A nanobody against a MORN repeat protein

A phenylalanine stands out from a run of beta strands on our target, a MORN repeat-containing protein from Clostridioides difficile. Around it lie glycines, isoleucines and leucines, mixed with lysines and glutamates.

Here is the target: DRDFIEDRREEIHRKDNKNNKNKSNNKKLKGEKVFKYDNGDLYKGEFVDGKKNGFGIYIFSSKEKYEGLWKDDKMHGIGKYTYRDGSIYTGEFKYGLKNGLGKLTYPNNDIYKGYFLDNKKNGKGVLYKNDGNKQAGIWEDDEQCKSLDFKDLNNNKINNVYQNRLNNNKLKV

Here is the starting nanobody: QVQLVESGGGLVQAGGSLRLSCAASGFTVSDHIMAWYRQAPGKEREWVAAIADNIDLTKYADSVKGRFTISRDNAKNTVYLQMNSLKPEDTAVYYCYVLKDDFYWGQGTQVTVSA

Backbone model:
Amino acid sequence: DRDFIEDRREEIHRKDNKNNKNKSNNKKLKGEKVFKYDNGDLYKGEFVDGKKNGFGIYIFSSKEKYEGLWKDDKMHGIGKYTYRDGSIYTGEFKYGLKNGLGKLTYPNNDIYKGYFLDNKKNGKGVLYKNDGNKQAGIWEDDEQCKSLDFKDLNNNKINNVYQNRLNNNKLKV
Amino acid sequence: QVQLVESGGGLVQAGGSLRLSCAASGFTVSDHIMAWYRQAPGKEREWVAAIADNIDLTKYADSVKGRFTISRDNAKNTVYLQMNSLKPEDTAVYYCYVLKDDFYWGQGTQVTVSA
Repeated sequence: DRDFIEDRREEIHRKDNKNNKNKSNNKKLKGEKVFKYDNGDLYKGEFVDGKKNGFGIYIFSSKEKYEGLWKDDKMHGIGKYTYRDGSIYTGEFKYGLKNGLGKLTYPNNDIYKGYFLDNKKNGKGVLYKNDGNKQAGIWEDDEQCKSLDFKDLNNNKINNVYQNRLNNNKLKV
Repeated sequence: QVQLVESGGGLVQAGGSLRLSCAASGFTVSDHIMAWYRQAPGKEREWVAAIADNIDLTKYADSVKGRFTISRDNAKNTVYLQMNSLKPEDTAVYYCYVLKDDFYWGQGTQVTVSA
């Protein structure tokens, strides 16, 4: 799952120290460093106290990529994640997980704009279909559990619990 | 070619306001995460504000929350930093920043806040 990246701080620190040819060069980098992990991952970005902090680009050996803010070695703040299938998420990250307001562009150019909770679409959102149609609604666990127009988003509490796996052909809008 | 040109810096008294501008060319600002960084004399460069691409999501460093506002004008391909209630501690060179396939910075604009 893509919930978080394994923390490799100790390995990074040892490699950084071994690969540093000059202590003065570390001070000149002003927090911007390039690291290559044993598993083929690569990080280019800022460090504070040996942990990824500030802006950084992390390229996984799988060719997935994260570009954005880091806090204490976790993706945290605003970031952009490019998946192997070509999907792109831009938005809020908390402790390595998509969480908060975000935009997910699918390989077929469908676009979800809305809320995420722990890597899954969750809460209010709009799915913009590549044919020009759009579907506003409530999501739970990556599935639209209710179809709404925007004026009605706050008024439908009951049916969402029993329709977690909605069939689009059966939706009443 | 990516180009970022900052402007709007200057000398201001504590409590005052300034608006910085970052005119961008070679890319569309709404397609990328944009940010402002600052570097005070003798200190490391630090990010202060960031804005996500194509959604209304902004984030701020704790030291500037409630006082600074990042925004963009897509028609002008420009990013702004509105700085209110300025303090002497805000004295720094301010840099516009874009995150694409690499790090891109402007030349910076000096902000000096007198006591």

Every structure we discuss, and every gain, loss or tie in binding, is computed rather than measured. Numbering is sequential along each chain, with no antibody scheme. Replacements are always in the binder, and each variant is built on the best design so far, the parent sequence.

Take D31Y, A35S, T58A and D102T together. Binder D31 and T58 graze target K80 and I78 respectively, A35 rests on target F55, and D102 forms a salt bridge with target K44. Does this variant give the target a stronger partner? No, a weaker one is predicted. Y31 gains a backbone hydrogen bond to target K80, but the salt bridge disappears, S35 hardly reaches target F55, and binder F103 leaves target I57. These losses probably outweigh the gain.

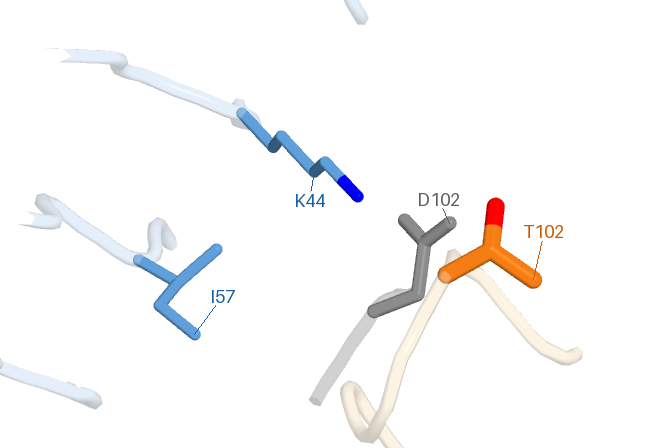
D102T is shown near target K44 and I57, with the old side chain gray, the new one orange and the target's residues blue. Only one of the repeated predictions is pictured each time, with dashes for its possible hydrogen bonds; some don't hold up in repeat predictions, and the text doesn't count them.

Now consider A50N, D53E, I55M and K100Y. A50 sits against target F55, D53 hydrogen-bonds to target T90, I55 covers target L101, G102 and K103, and K100 brushes target I57 and E67. How does this variant stack up against the parent sequence? Far behind, in the prediction. It cannot be placed reliably on the target, so we have no contacts to explain why.

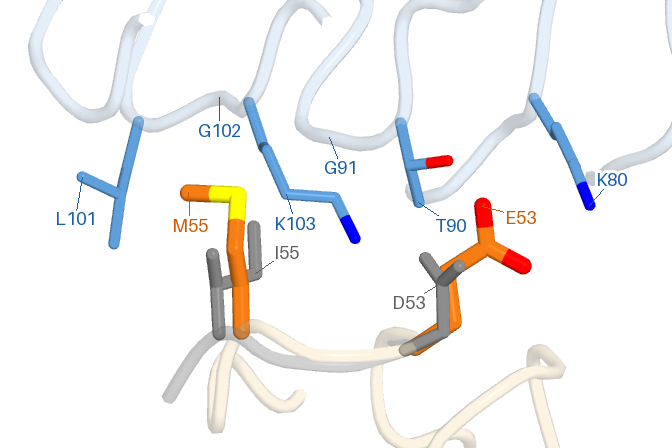
I55M and D53E are laid onto the earlier pose, near target T90, L101, G102 and K103.

T58I alters a CDR2 residue that only skims target I78. Is it true that binding would be unaffected? No, predicted binding drops. The isoleucine skims that same residue, and the contacts do not account for the loss.

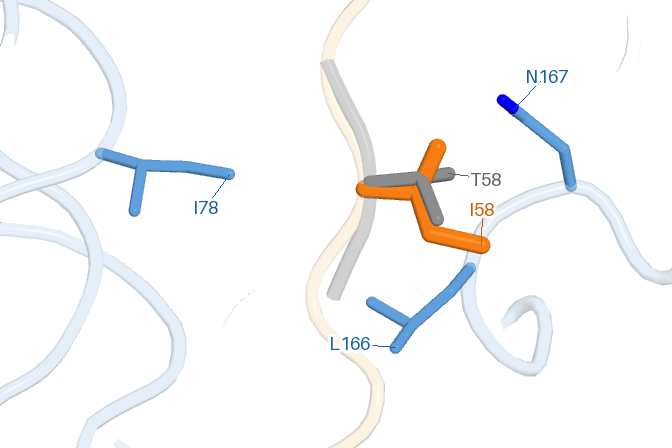
T58I appears with target I78, L166 and N167, the old binder laid onto the new pose.

In CDR3, F103H replaces a ring lying across target K44, G45, F55, G56 and I57. Is the interaction likely to be reinforced? Yes, the prediction improves. Histidine keeps most of that packing and adds a hydrogen bond to the backbone of target K44. A flat ring with polar nitrogens seems to suit a surface that offers both hydrophobic side chains and accessible backbone. F103H joins the parent sequence.

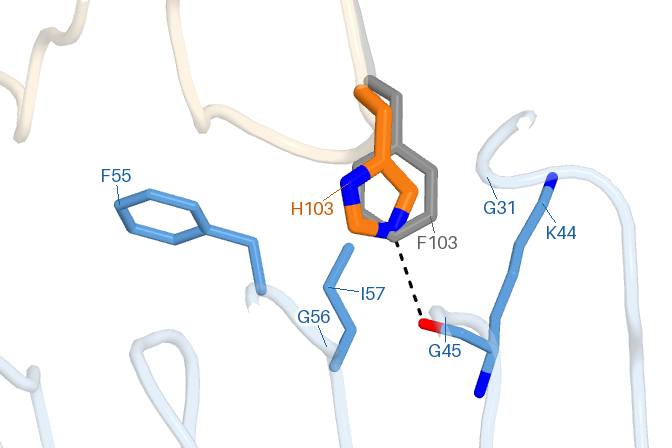
F103H is shown among target K44, G45, F55, G56 and I57.

Next door, D102N removes the charge that pairs with target K44. Would you call it affinity-enhancing, affinity-reducing or affinity-neutral? About neutral, as computed. Asparagine still leans on the lysine and hydrogen-bonds to it, which may compensate for the salt bridge. The parent sequence keeps D102.

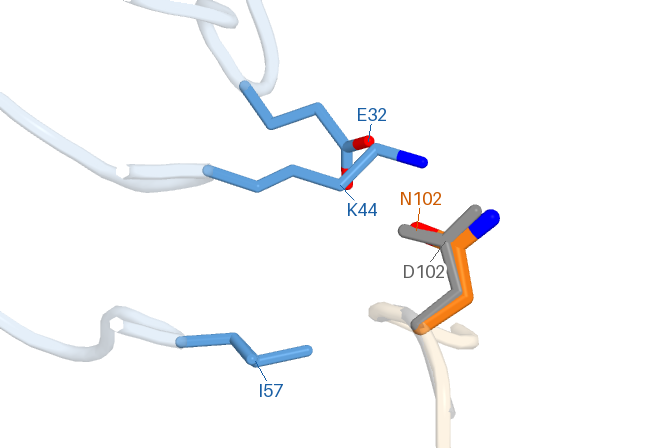
D102N appears with target E32, K44 and I57, the old binder laid onto the new pose.

I33T, A35Q, A50I and Y97M all replace residues touching target F55, with I33 also reaching target I78 and G79. How does this variant bind compared with the parent sequence? It is predicted to bind far more weakly. The nanobody shifts: Q35 and M97 still meet target F55, but T33, I50 and binder W47 do not, and binder Y37 loses its hydrogen bond to target E46. Larger side chains in place of the alanines may crowd the target's ring, though no replacement is isolated here.

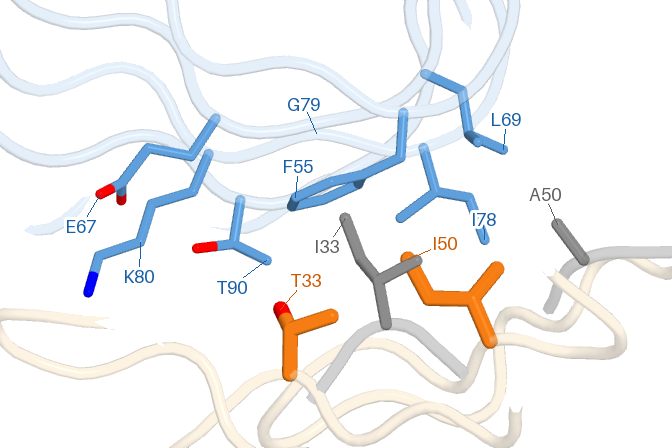
I33T and A50I are shown with target F55, L69, I78, G79 and T90.

Suppose we make I55L, Y97W, K100Y and D102G. I55 lies over target L101 through K103, Y97 meets target F55, K100 grazes target I57 and E67, and D102 pairs with target K44. Would the target have a stronger partner? No, a far weaker one is expected. The salt bridge goes, and binder L57, L99 and H103 lose their packing against target E92, F55 and I57 respectively. New contacts, including a hydrogen bond from binder N54 to target K103, apparently cannot offset this loosening.

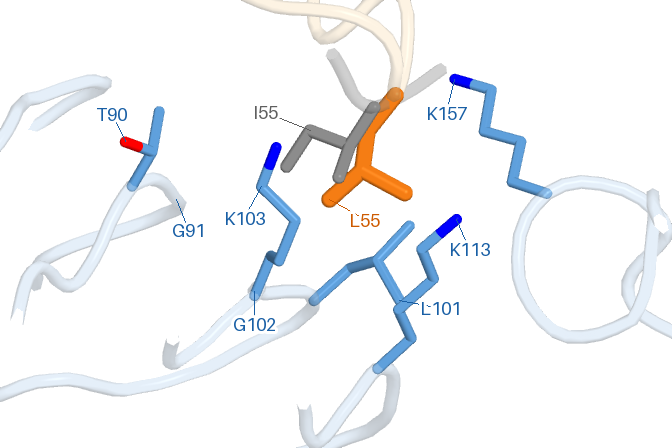
I55L is shown near target L101, G102 and K103.

Turn to D31S, A35Q, I51V and N54I. D31 and I51 lightly touch target K80 and I78, while A35 and N54 rest against target F55 and K103, in that order. Where does this variant stand against the parent sequence? Far behind in modelled binding. The pose moves, binder I33 and W47 come off target F55, and binder Y37 loses its bond to target E46. Both variants containing A35Q are disturbed in this region, making glutamine a suspect without proving the case.

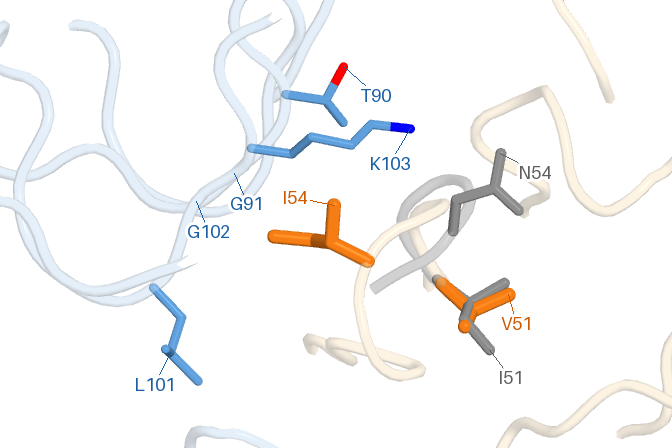
N54I and I51V appear with target T90, G102 and K103, the old binder laid onto the new pose.

D101G removes a CDR3 side chain that scarcely reaches target I57. Is it true that this leaves binding alone? No, binding is predicted to rise. G101 makes a backbone hydrogen bond to target E67. Glycine's flexibility may let the loop settle there, and removing an aspartate may ease repulsion from the glutamate. We carry D101G forward alongside F103H.

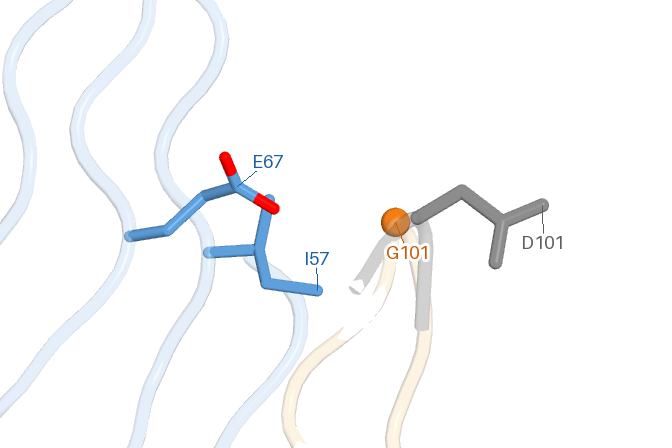
D101G is shown beside target I57 and E67.

Next come S30N, D31E, D53P and N54F. S30 has no lasting contact, and D31 brushes target K80. D53 now forms a salt bridge with that lysine and rests on target T90, while N54 skims target K103 and K113. Are these replacements likely to reinforce the interaction? Yes, according to the prediction. N30 and E31 make no lasting contact, P53 stays on target T90 without the salt bridge, and F54 settles against target K103. Proline may steady CDR2 while the ring covers the lysine's hydrocarbon stem, but we cannot divide the credit. All four enter the parent sequence.

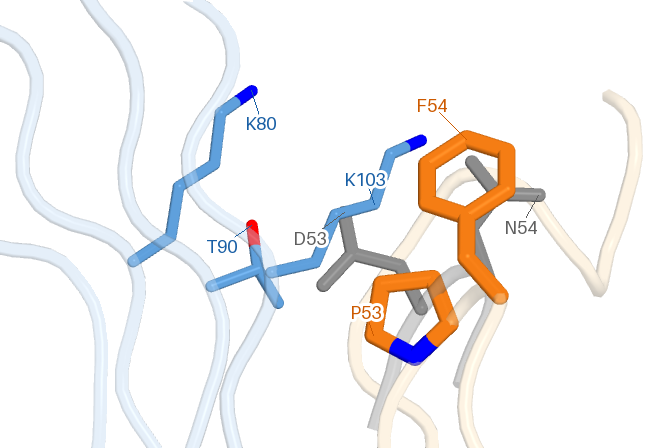
D53P and N54F are shown with target K80, T90 and K103.

Consider A52L, L57I, T58S and L99F. A52 sits on target I78, which T58 grazes; L57 spans target I78, G91 and E92; and L99 meets target F55, I57 and E67. Does this set enhance affinity, reduce it or leave it level? It greatly reduces predicted affinity. No dependable pose emerges, so crowding by the larger residues at binder positions 52 and 99 is only a guess.

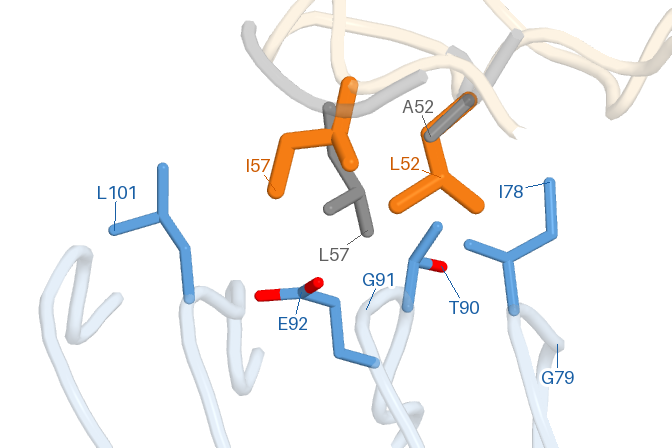
L57I and A52L are shown with target I78, G79, T90, G91 and E92.

Another combination is A52E, I55L, Y97F and L99R. A52 touches target I78, I55 touches target L101 and G102, and Y97 and L99 share target F55, with L99 also reaching target I57 and E67. How would you describe its binding beside the parent sequence? Much weaker, as modelled. R99 gains a salt bridge to target E67 and L55 a backbone hydrogen bond to target K157, but binder G101 and H103 lose their hydrogen bonds. Arginine may compete with binder G101 for the glutamate, and a charge against target I78 may be costly.

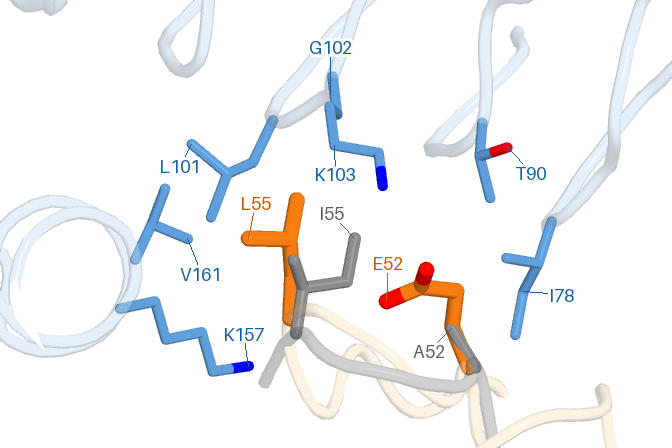
I55L and A52E appear with target I78, T90, L101, G102, K157 and V161, the old binder laid onto the new pose.

Y97V, on its own, shortens a side chain lying against target F55. Does that make a stronger partner? No, the computed binding is far weaker. Valine still touches the ring, and binder Y37 and H103 gain hydrogen bonds to that residue's backbone. However, binder W47 leaves target F55 and H103 lets go of target K44. The tyrosine's bulk may help hold the surrounding interface in position.

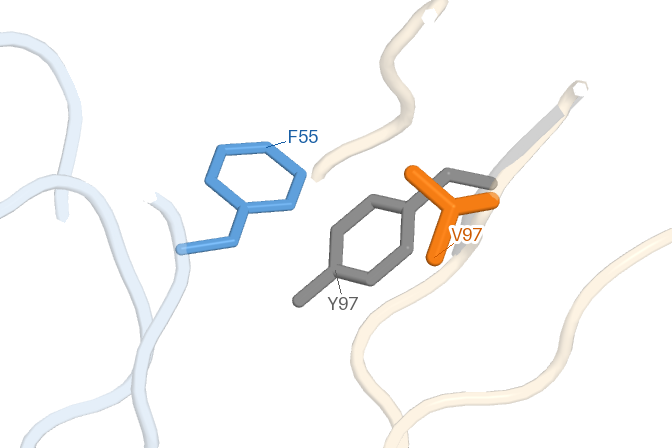
Y97V appears beside target F55, the old binder laid onto the new pose.

T58M returns us to the threonine that skims target I78. How does this variant measure up to the parent sequence? Roughly level in predicted binding, so T58 stays. Methionine makes the same glancing contact, which leaves unexplained why it is tolerated when isoleucine, in an earlier parent sequence, is not.

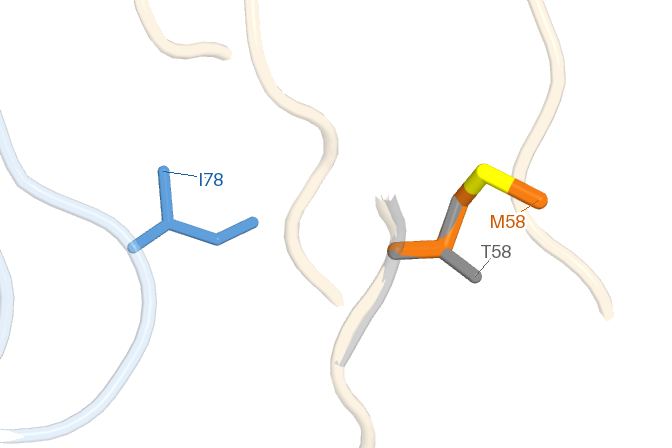
T58M appears beside target I78, the old binder laid onto the new pose.

A50L enlarges a residue resting on target F55. Is it true that binding would stay as it is? No, it is predicted to fall sharply. Leucine reaches target F55, L69 and I78, but binder W47 loses target L69, and binder I55 loses target L101 and G102. The extra bulk probably acts as a wedge, gaining contacts locally while lifting others away.

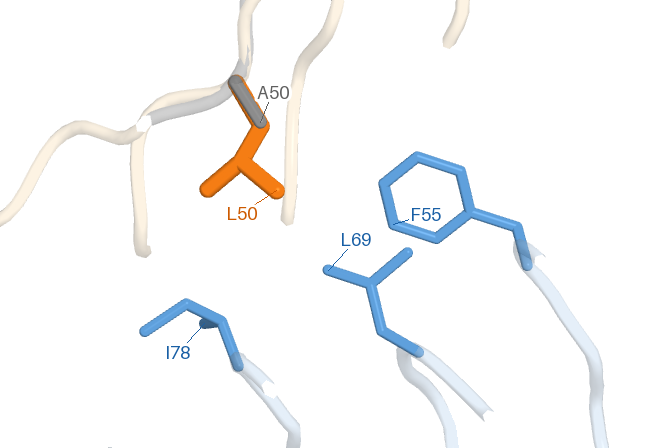
A50L appears with target F55, L69 and I78, the old binder laid onto the new pose.

Now take A52L, F54Q, I55H and H103K. A52 meets target I78, F54 meets target K103, and I55 covers target L101 and G102. H103 lies across target E32, K44 and F55 through I57, bonding to the lysine's backbone. Is the interaction likely to be reinforced? No, it is predicted to be badly undermined. The pose shifts, and binder K103 forms a salt bridge with target E46 while giving up most of the histidine's contacts. Binder L52 spreads over target I78 and T90 as binder I33 and P53 lose them. Both crowding and the missing ring may contribute.

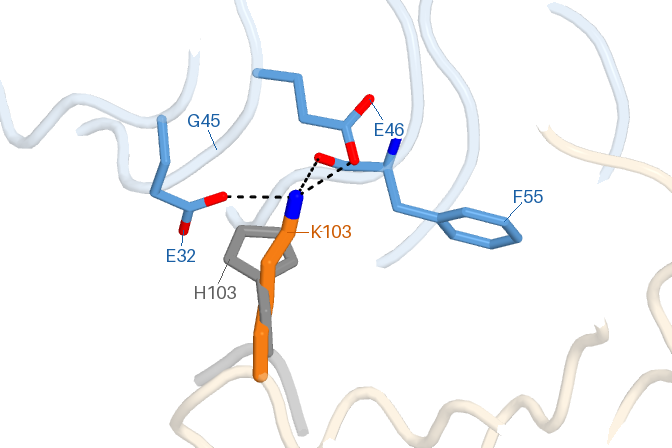
H103K appears with target E32, G45, E46 and F55, the old binder laid onto the new pose.

The best design overall carries S30N, D31E, D53P, N54F, D101G and F103H. It is predicted to bind far better than the starting nanobody, with a confidently modelled interface.

Here is its sequence: QVQLVESGGGLVQAGGSLRLSCAASGFTVNEHIMAWYRQAPGKEREWVAAIAPFIDLTKYADSVKGRFTISRDNAKNTVYLQMNSLKPEDTAVYYCYVLKGDHYWGQGTQVTVSA

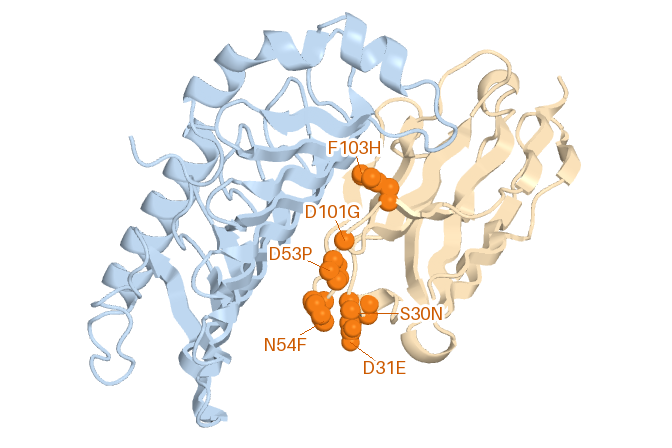
The whole final complex is shown with the target pale blue, the binder pale orange and the side chains that differ from the start as orange spheres.

So what does this target want? The predictions favor a close hydrophobic fit around target F55 and I78, supplied by binder I33, Y37, W47, L57, Y97 and L99, with alanines at 35, 50 and 52. Single replacements support keeping binder position 50 small and 97 large; the case for small residues at 35 and 52 rests on combined changes.

Around that core, the predictions favor a CDR3 with a polar ring at 103 to bond to the backbone of target K44, aspartate or asparagine at 102 to meet that lysine, and glycine at 101 to approach target E67. In CDR2, they favor the nonpolar group of P53, F54 and I55 over target T90 and L101 through K103, with binder K59 paired to target E92. Avoid adding bulk at the core alanines, and distrust a new salt bridge that comes at the expense of existing packing and backbone hydrogen bonds.